The target was a putative pterin-4-alpha-carbinolamine dehydratase from Sulfolobales.

Target sequence: MSGISSKELEELKINGWIVLENGKKIKKEFRFKDFKQSVDFLKDIQPSADALDHHPDVCVYYNRVVVELTTHDVGGLTDLDYKLAIKLDELYKMKTS

Starting nanobody binder, numbered sequentially along the chain: QVKLEESGGGSVQAGGSLRLSCAASGHTPSSYTMGWFRQVPGKEREGVARISNKRGVIWYADSVRDRFTISQDNAKNTVYLQMNSLKLEDTAIYYCTLIVRNPWNRDLADYVWGQGTQVTVSS

Structure prediction before any mutation:
Amino acid sequence: MSGISSKELEELKINGWIVLENGKKIKKEFRFKDFKQSVDFLKDIQPSADALDHHPDVCVYYNRVVVELTTHDVGGLTDLDYKLAIKLDELYKMKTS
Amino acid sequence: QVKLEESGGGSVQAGGSLRLSCAASGHTPSSYTMGWFRQVPGKEREGVARISNKRGVIWYADSVRDRFTISQDNAKNTVYLQMNSLKLEDTAIYYCTLIVRNPWNRDLADYVWGQGTQVTVSS
């Protein structure tokens, strides 16, 4: 089964991801010092998303990047959402540490 | 334009198994998701299981998780639903569907529906 496990979902919640639409979507806001860092973060996402063939919905509000993840193919959360979410958390940590 | 041919329904005692199949023919798009919804008379259709053809991503409704297995043979544009440990509440009309995401808005999709296959589980 390729759906997200309860353990994986709890890990994401601990890391600040919010669960929406009765478990079908996750969302997280990433905050930066300025617009340039927001754009740089968005650019850094692309190689990871392309490698997974799985891409987020993203909104940029100056120094905040709001990411939503779901697997549109099947209308819910899958392991692809988990993998991308973990990678985004890693990228954010590297960019802000 | 896309035609769905369903088979495999019928009657079975609780605890038994059935296997449904659904083959897509005609102008099948290169990327699609196939699966089943089911409907008890007087109630709304509910999703059962889905699998995408390109990425092989699978989804199950919680009520059938660990009892039903969906699989595909992409050379034949065919999906199979193995239904084990069947319960009385699994009695329904099972509709095969083929789902195509809107290329301009992936929150939207078009559905093609099969004719429906009766599954009846008795005690």

All structures and outcomes described here came from computational prediction and assessment of the interface, not from measurement.

## Variant 1

The predicted affinity of the S31A+N53S+N102S+L108A variant was about the same as that of the starting design, which remained the current lead. These binder positions, spread over all three CDRs, made no stable contact with the target before or after the swaps, which probably explained the indifference.

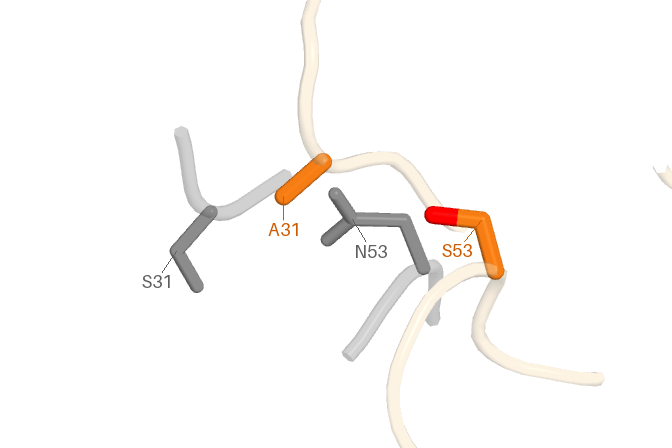
S31A and N53S, with no target residue near enough to draw; close-ups show old side chains in gray, new ones in orange and target residues in blue. Each close-up shows one of several predicted models, with close polar atoms joined by dashes; the text follows the consensus of the predictions, so the two can differ.

## Variant 2

Variant R50K behaved as an improved binder in the predictions and became the current lead. Like the arginine before it, Lys50 in CDR2 hydrogen-bonded to the backbone of target Val74 and rested against that residue. Binder Thr33 gained packing with target Asp73. Lysine keeps the positive charge with a smaller head group, which may have let the neighboring loop settle closer.

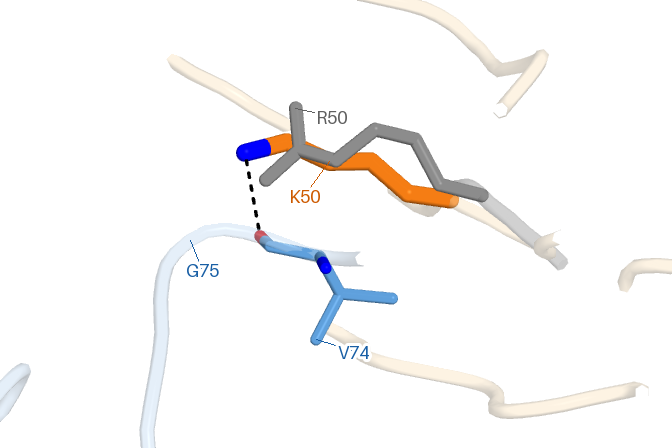
R50K beside target Val74 and Gly75.

## Variant 3

T33Y+S52G+I58R+D107E was modelled next, and the verdict was a large loss. No reliable binding arrangement emerged. In the current lead, binder Thr33 (CDR1) and Ser52 (CDR2) both hydrogen-bonded to target Asp73 and lay against it. A bulky tyrosine may have crowded this site, while glycine removed a hydroxyl. The swaps at Ile58, which only grazed the target, and Asp107, which bonded to target His72, could also have contributed.

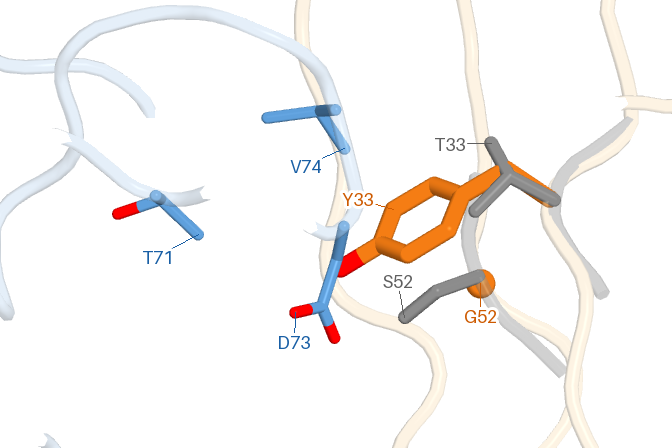
T33Y and S52G, overlaid on the earlier design's pose, with target Thr71, Asp73 and Val74.

## Variant 4

The V57I+R106P variant looked like a worse binder than the current lead in the model. Binder Arg106 in CDR3 had formed a salt bridge with target Asp57 and a hydrogen bond to the backbone of target His55. Proline could supply neither and kept only the packing on target His72, to which binder Asp107 also lost its hydrogen bond. In CDR2, Ile57 touched target Asp73 and Val74, whereas valine had touched Met1, Val74 and Thr78. The lost polar bonds were a plausible cause, although neither swap was tested alone.

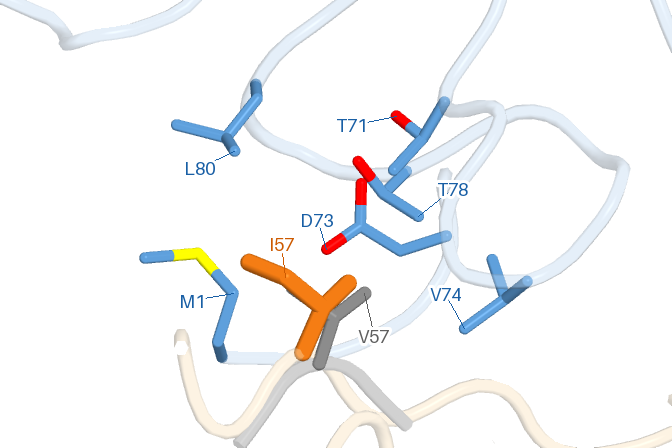
V57I among target Met1, Asp73, Val74 and Thr78.

## Variant 5

The computed affinity of K50L+R55Q+R106I+D107N fell far below that of the current lead. The complex could not be placed with confidence. Three positive binder side chains had gone at once: Lys50, which bonded to the backbone of target Val74, and Arg55 and Arg106, which paired with target Asp73 and Asp57, respectively. Neutral replacements cannot form salt bridges and probably suited this acidic surface poorly.

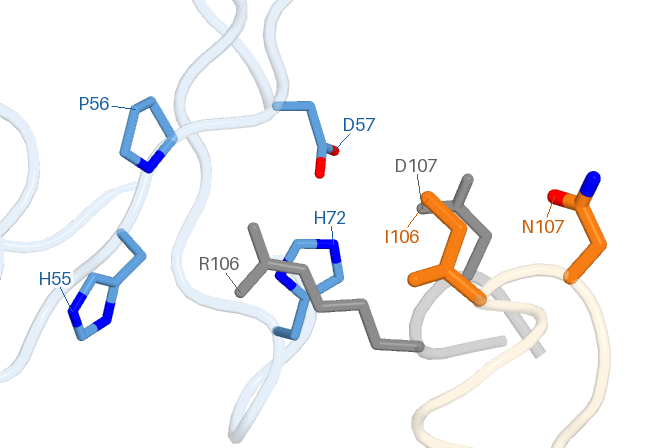
R106I and D107N, overlaid on the earlier design's pose, with target His55, Asp57 and His72.

## Variant 6

Variant S52D+G56L+R106E+D107Y was predicted to be a severely compromised binder. It had no dependable pose. The swaps put one carboxylate where binder Ser52 had bonded to target Asp73, and another where binder Arg106 had paired with target Asp57. Charge repulsion was a reasonable inference, though the added bulk at binder positions 56 and 107 could not be excluded.

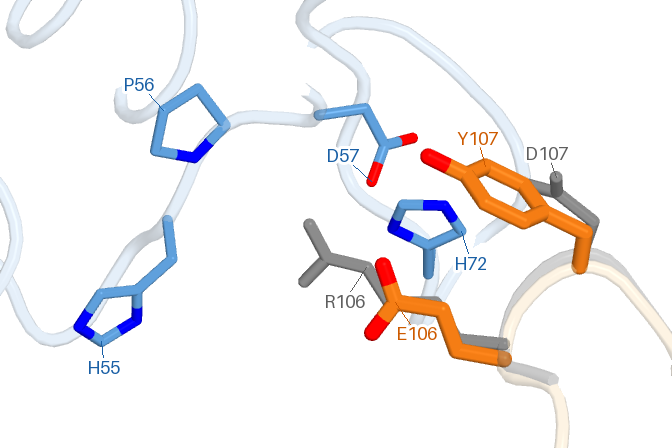
R106E and D107Y, overlaid on the earlier design's pose, with target His55, Asp57 and His72.

## Variant 7

For G56N+W59K+R101Q+R106I, the computed verdict was a large loss. The prediction settled on no convincing complex. Binder Trp59 in CDR2 had covered target Val74, a nonpolar contact for which lysine is a poor substitute. The CDR3 swaps also removed Arg101, which had bonded to the backbone of target His72, and the salt-bridging Arg106. The damage could not be assigned to one swap.

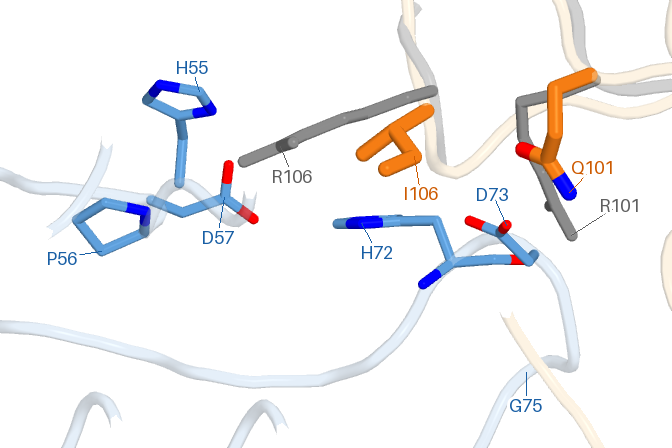
R106I and R101Q, overlaid on the earlier design's pose, with target His55, Asp57, His72 and Asp73.

## Variant 8

The modelled S52R+I58V variant looked like a far worse binder than the current lead. Its position on the target was unresolved. I58V was a conservative swap at a marginal contact, so suspicion fell on S52R. Although arginine complements the charge of target Asp73, it may have been too large for the space that binder Ser52 occupied.

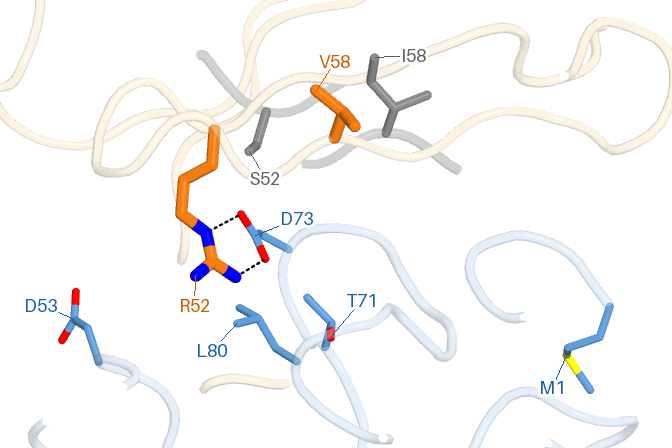
S52R and I58V, with target Met1, Asp53, Asp73 and Leu80.

## Variant 9

With V57A alone, predicted affinity was lower than that of the current lead. Binder Val57 had reached target Met1, Val74 and Thr78, whereas the shorter alanine reached only Thr78. Binder Ser52 also lost its hydrogen bond to target Asp73. New contacts from binder Thr33 to target Val74 and from binder Arg55 to target His54 apparently did not compensate.

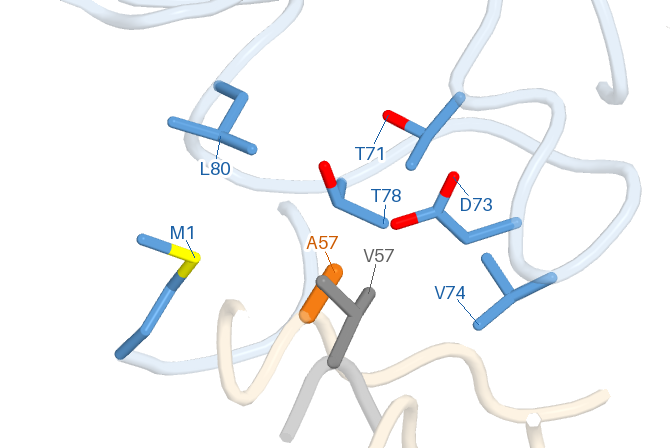
V57A among target Met1, Val74 and Thr78.

## Variant 10

Variant T33V+I58A was computed to be an improved binder and became the current lead. In CDR1, Val33 gave up threonine's hydrogen bond to the backbone of target Asp73 and made a nonpolar contact with target Val74. In CDR2, Ala58 sat against target Ser2, which isoleucine had only brushed.

Neighboring contacts shifted too. Binder Val57 traded target Val74 for Leu80, binder Trp59 gained target Leu77, and framework Tyr60 met target Gly3, while binder Ser52 lost its contacts with target Asp73. The broader packing may have outweighed the lost hydrogen bonds, but the two swaps could not be credited separately.

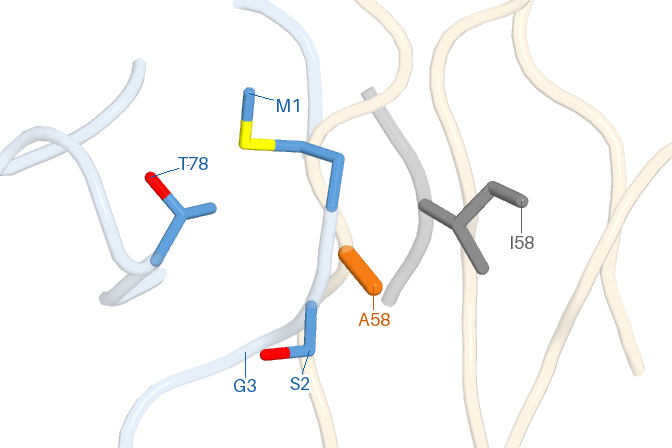
I58A beside target Met1, Ser2, Gly3 and Thr78.

## Variant 11

K50R+V57A+A58I+N102D returned a predicted loss. The restored binder Arg50 kept its contacts with target Val74 but lay near target Lys24, a like charge, consistent with the earlier preference for lysine. Binder Ala57 lacked valine's contact with target Leu80, while binder Ile58 added one with target Gly3. Position 102 of the binder remained out of contact. Repulsion and thinner packing could both have mattered.

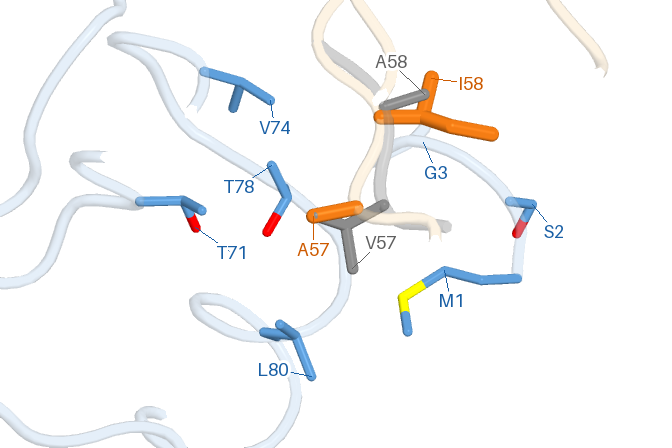
A58I and V57A, with target Ser2, Gly3, Thr78 and Leu80.

## Variant 12

The R55S+G56M variant appeared to bind far worse than the current lead in the predictions. No trustworthy pose was found. Binder Arg55 in CDR2 had linked the backbone of target Asp53 to the side chain of target Asp73, and serine had neither the reach nor the charge for this. Replacing binder Gly56, which had no stable contact, may also have strained the loop.

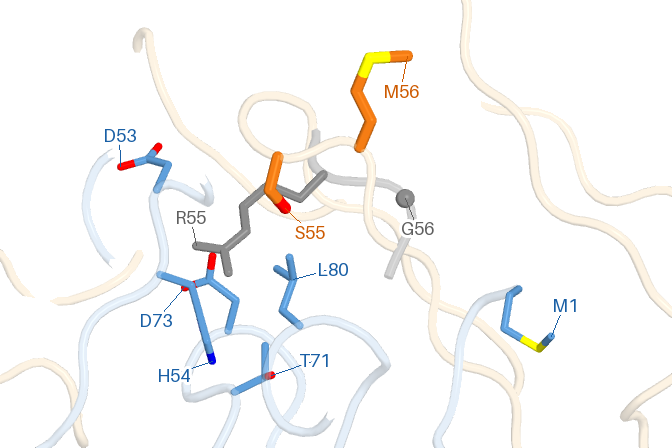
R55S and G56M, with target Met1, Asp53, His54 and Asp73.

## Variant 13

The expected affinity of R55K+A58L+W59V+R101I was lower than that of the current lead. Binder Lys55 kept the bond to the backbone of target Asp53 but not the salt bridge with Asp73. Binder Val59 contacted target Met1, Ser2 and Val74, where tryptophan had spanned Val74, Gly76 and Leu77. Binder Leu58 made only glancing contact, and Ile101 lacked arginine's bond to target His72.

The pose shifted, and framework Arg65 lost its hold on target Ile4. New contacts, including a backbone hydrogen bond between binder Tyr60 and target Ser2, seemingly fell short of replacing those lost.

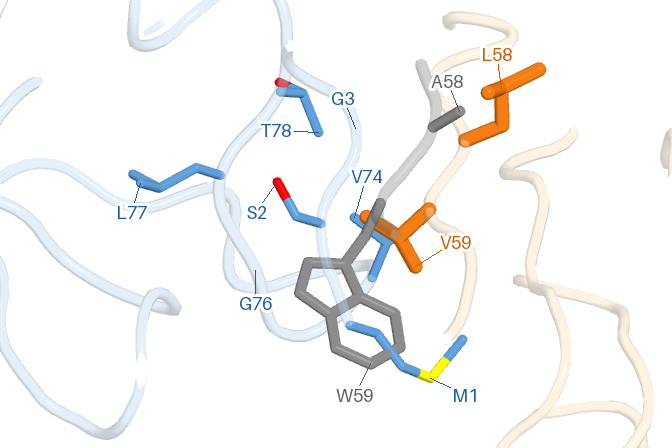
W59V and A58L, with target Ser2, Val74, Gly76 and Leu77.

## Variant 14

Variant V57A, now in the background containing Val33 and Ala58, was predicted to be about equivalent to the current lead and was not carried forward. Binder Ala57 retained both of valine's contacts, target Thr78 and Leu80, and binder Ser52 regained its hydrogen bond to target Asp73. Unlike in variant 9, the smaller side chain gave up no packing partner, which probably explained the different result.

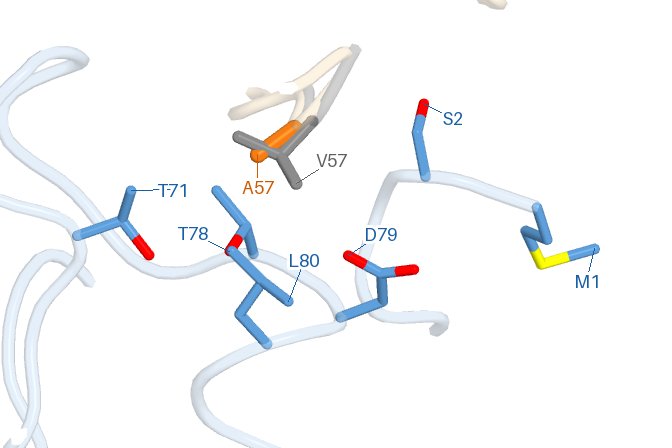
V57A beside target Thr78, Asp79 and Leu80.

## Variant 15

For G56Y alone, the modelled verdict was a loss. Binder Gly56 had no stable contact, and the tyrosine only skimmed target Met1 and Ser2. The contacts did not explain the decline. One possibility was that CDR2 gave up glycine's flexibility without burying the ring in return.

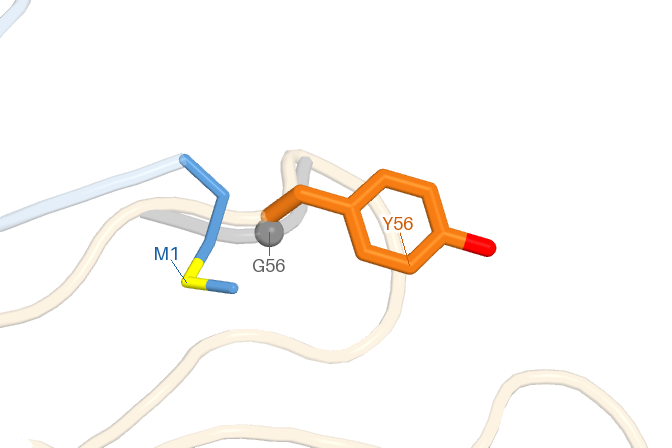
G56Y near target Met1.

## Variant 16

The I51F+G56Y+V57A+D110Y variant looked like a better binder in the model and became the current lead. Binder Phe51 and Tyr56, both in CDR2, lay against target Met1, whose flexible, sulfur-containing side chain suits aromatic rings. Previously, Ile51 had only grazed target Val74. Binder Ala57 kept target Thr78 and Leu80, and Tyr110 in CDR3, like the aspartate before it, had no stable contact.

Binder Val33 and Ser52 gained contacts with target Asp73. Binder Arg55 lost its salt bridge to that residue but gained packing on target Leu80, and binder Ala58 left target Ser2. Since G56Y alone had been unfavorable and V57A neutral, the gain presumably came from the other swaps or from the combination, perhaps through a shared seat for target Met1.

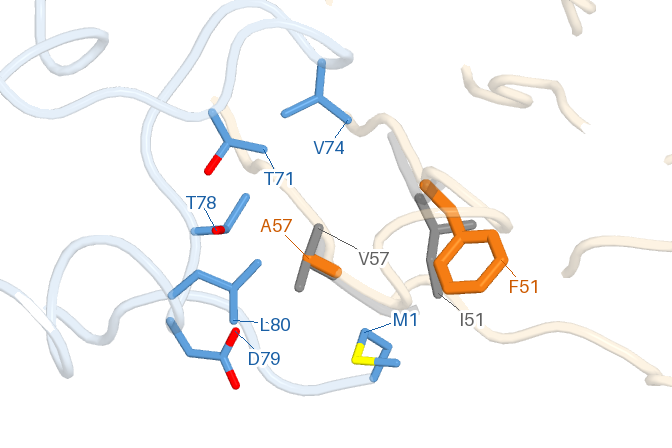
V57A and I51F, with target Met1, Val74, Thr78 and Leu80.

## Variant 17

The predicted affinity of P29S+L108E was about the same as that of the current lead, which was retained. Neither binder position, in CDR1 and CDR3 respectively, made stable contact before or after, so even the added charge seemed to matter little.

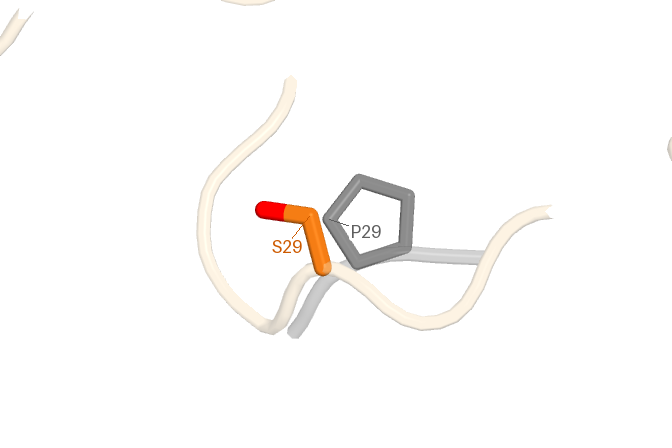
P29S, with no target residue near enough to draw.

## Final design and target preferences

The best design was variant 16, which carried T33V+R50K+I51F+G56Y+V57A+I58A+D110Y relative to the start. It was predicted to bind far better than the starting design, with moderate confidence in its interface.

Final binder sequence: QVKLEESGGGSVQAGGSLRLSCAASGHTPSSYVMGWFRQVPGKEREGVAKFSNKRYAAWYADSVRDRFTISQDNAKNTVYLQMNSLKLEDTAIYYCTLIVRNPWNRDLAYYVWGQGTQVTVSS

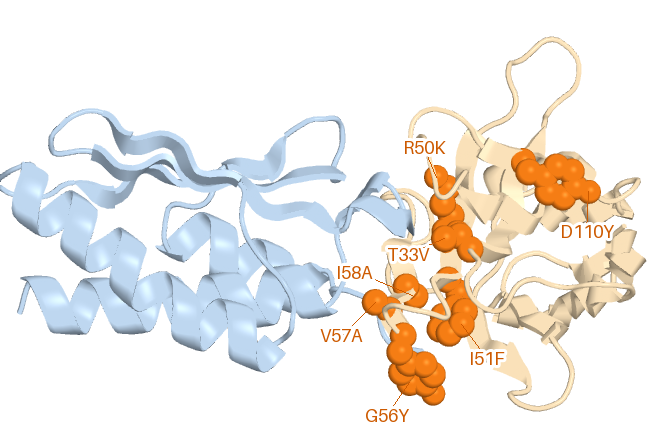
The final complex, with the target in pale blue, the binder in pale orange and side chains that differ from the start as orange spheres.

The predictions favored an interface carried mainly by CDR2. Around target Asp73 and Val74, they favored a compact binder Val33, lysine over arginine at 50, a small hydrogen-bonding Ser52, and a broad Trp59 extending to target Gly76 and Leu77. Binder Arg55 supplied a long, positive side chain, which in the final model formed a salt bridge with target Asp53, bonded to His54 and lay against Asp73 and Leu80.

At the target's N-terminus, the favored combination placed binder Phe51, Tyr56 and Ala58 around Met1, with a small nonpolar residue at binder position 57 against target Thr78 and Leu80. Framework Tyr60, Arg65, Asp66 and Ile70, none of them varied, added hydrogen bonds along target Met1 to Ser6.

The predictions argued against acidic residues facing the target's aspartates, bulk at binder positions 33 and 52, and replacing Arg55 or Trp59, although this evidence came from combined swaps. Every variant lacking binder Arg101 or Arg106 also fared worse, even though neither was among the final model's contacts. Swaps at binder positions 56 and 57 depended on their neighbors, and variants confined to positions away from the target offered no predicted benefit.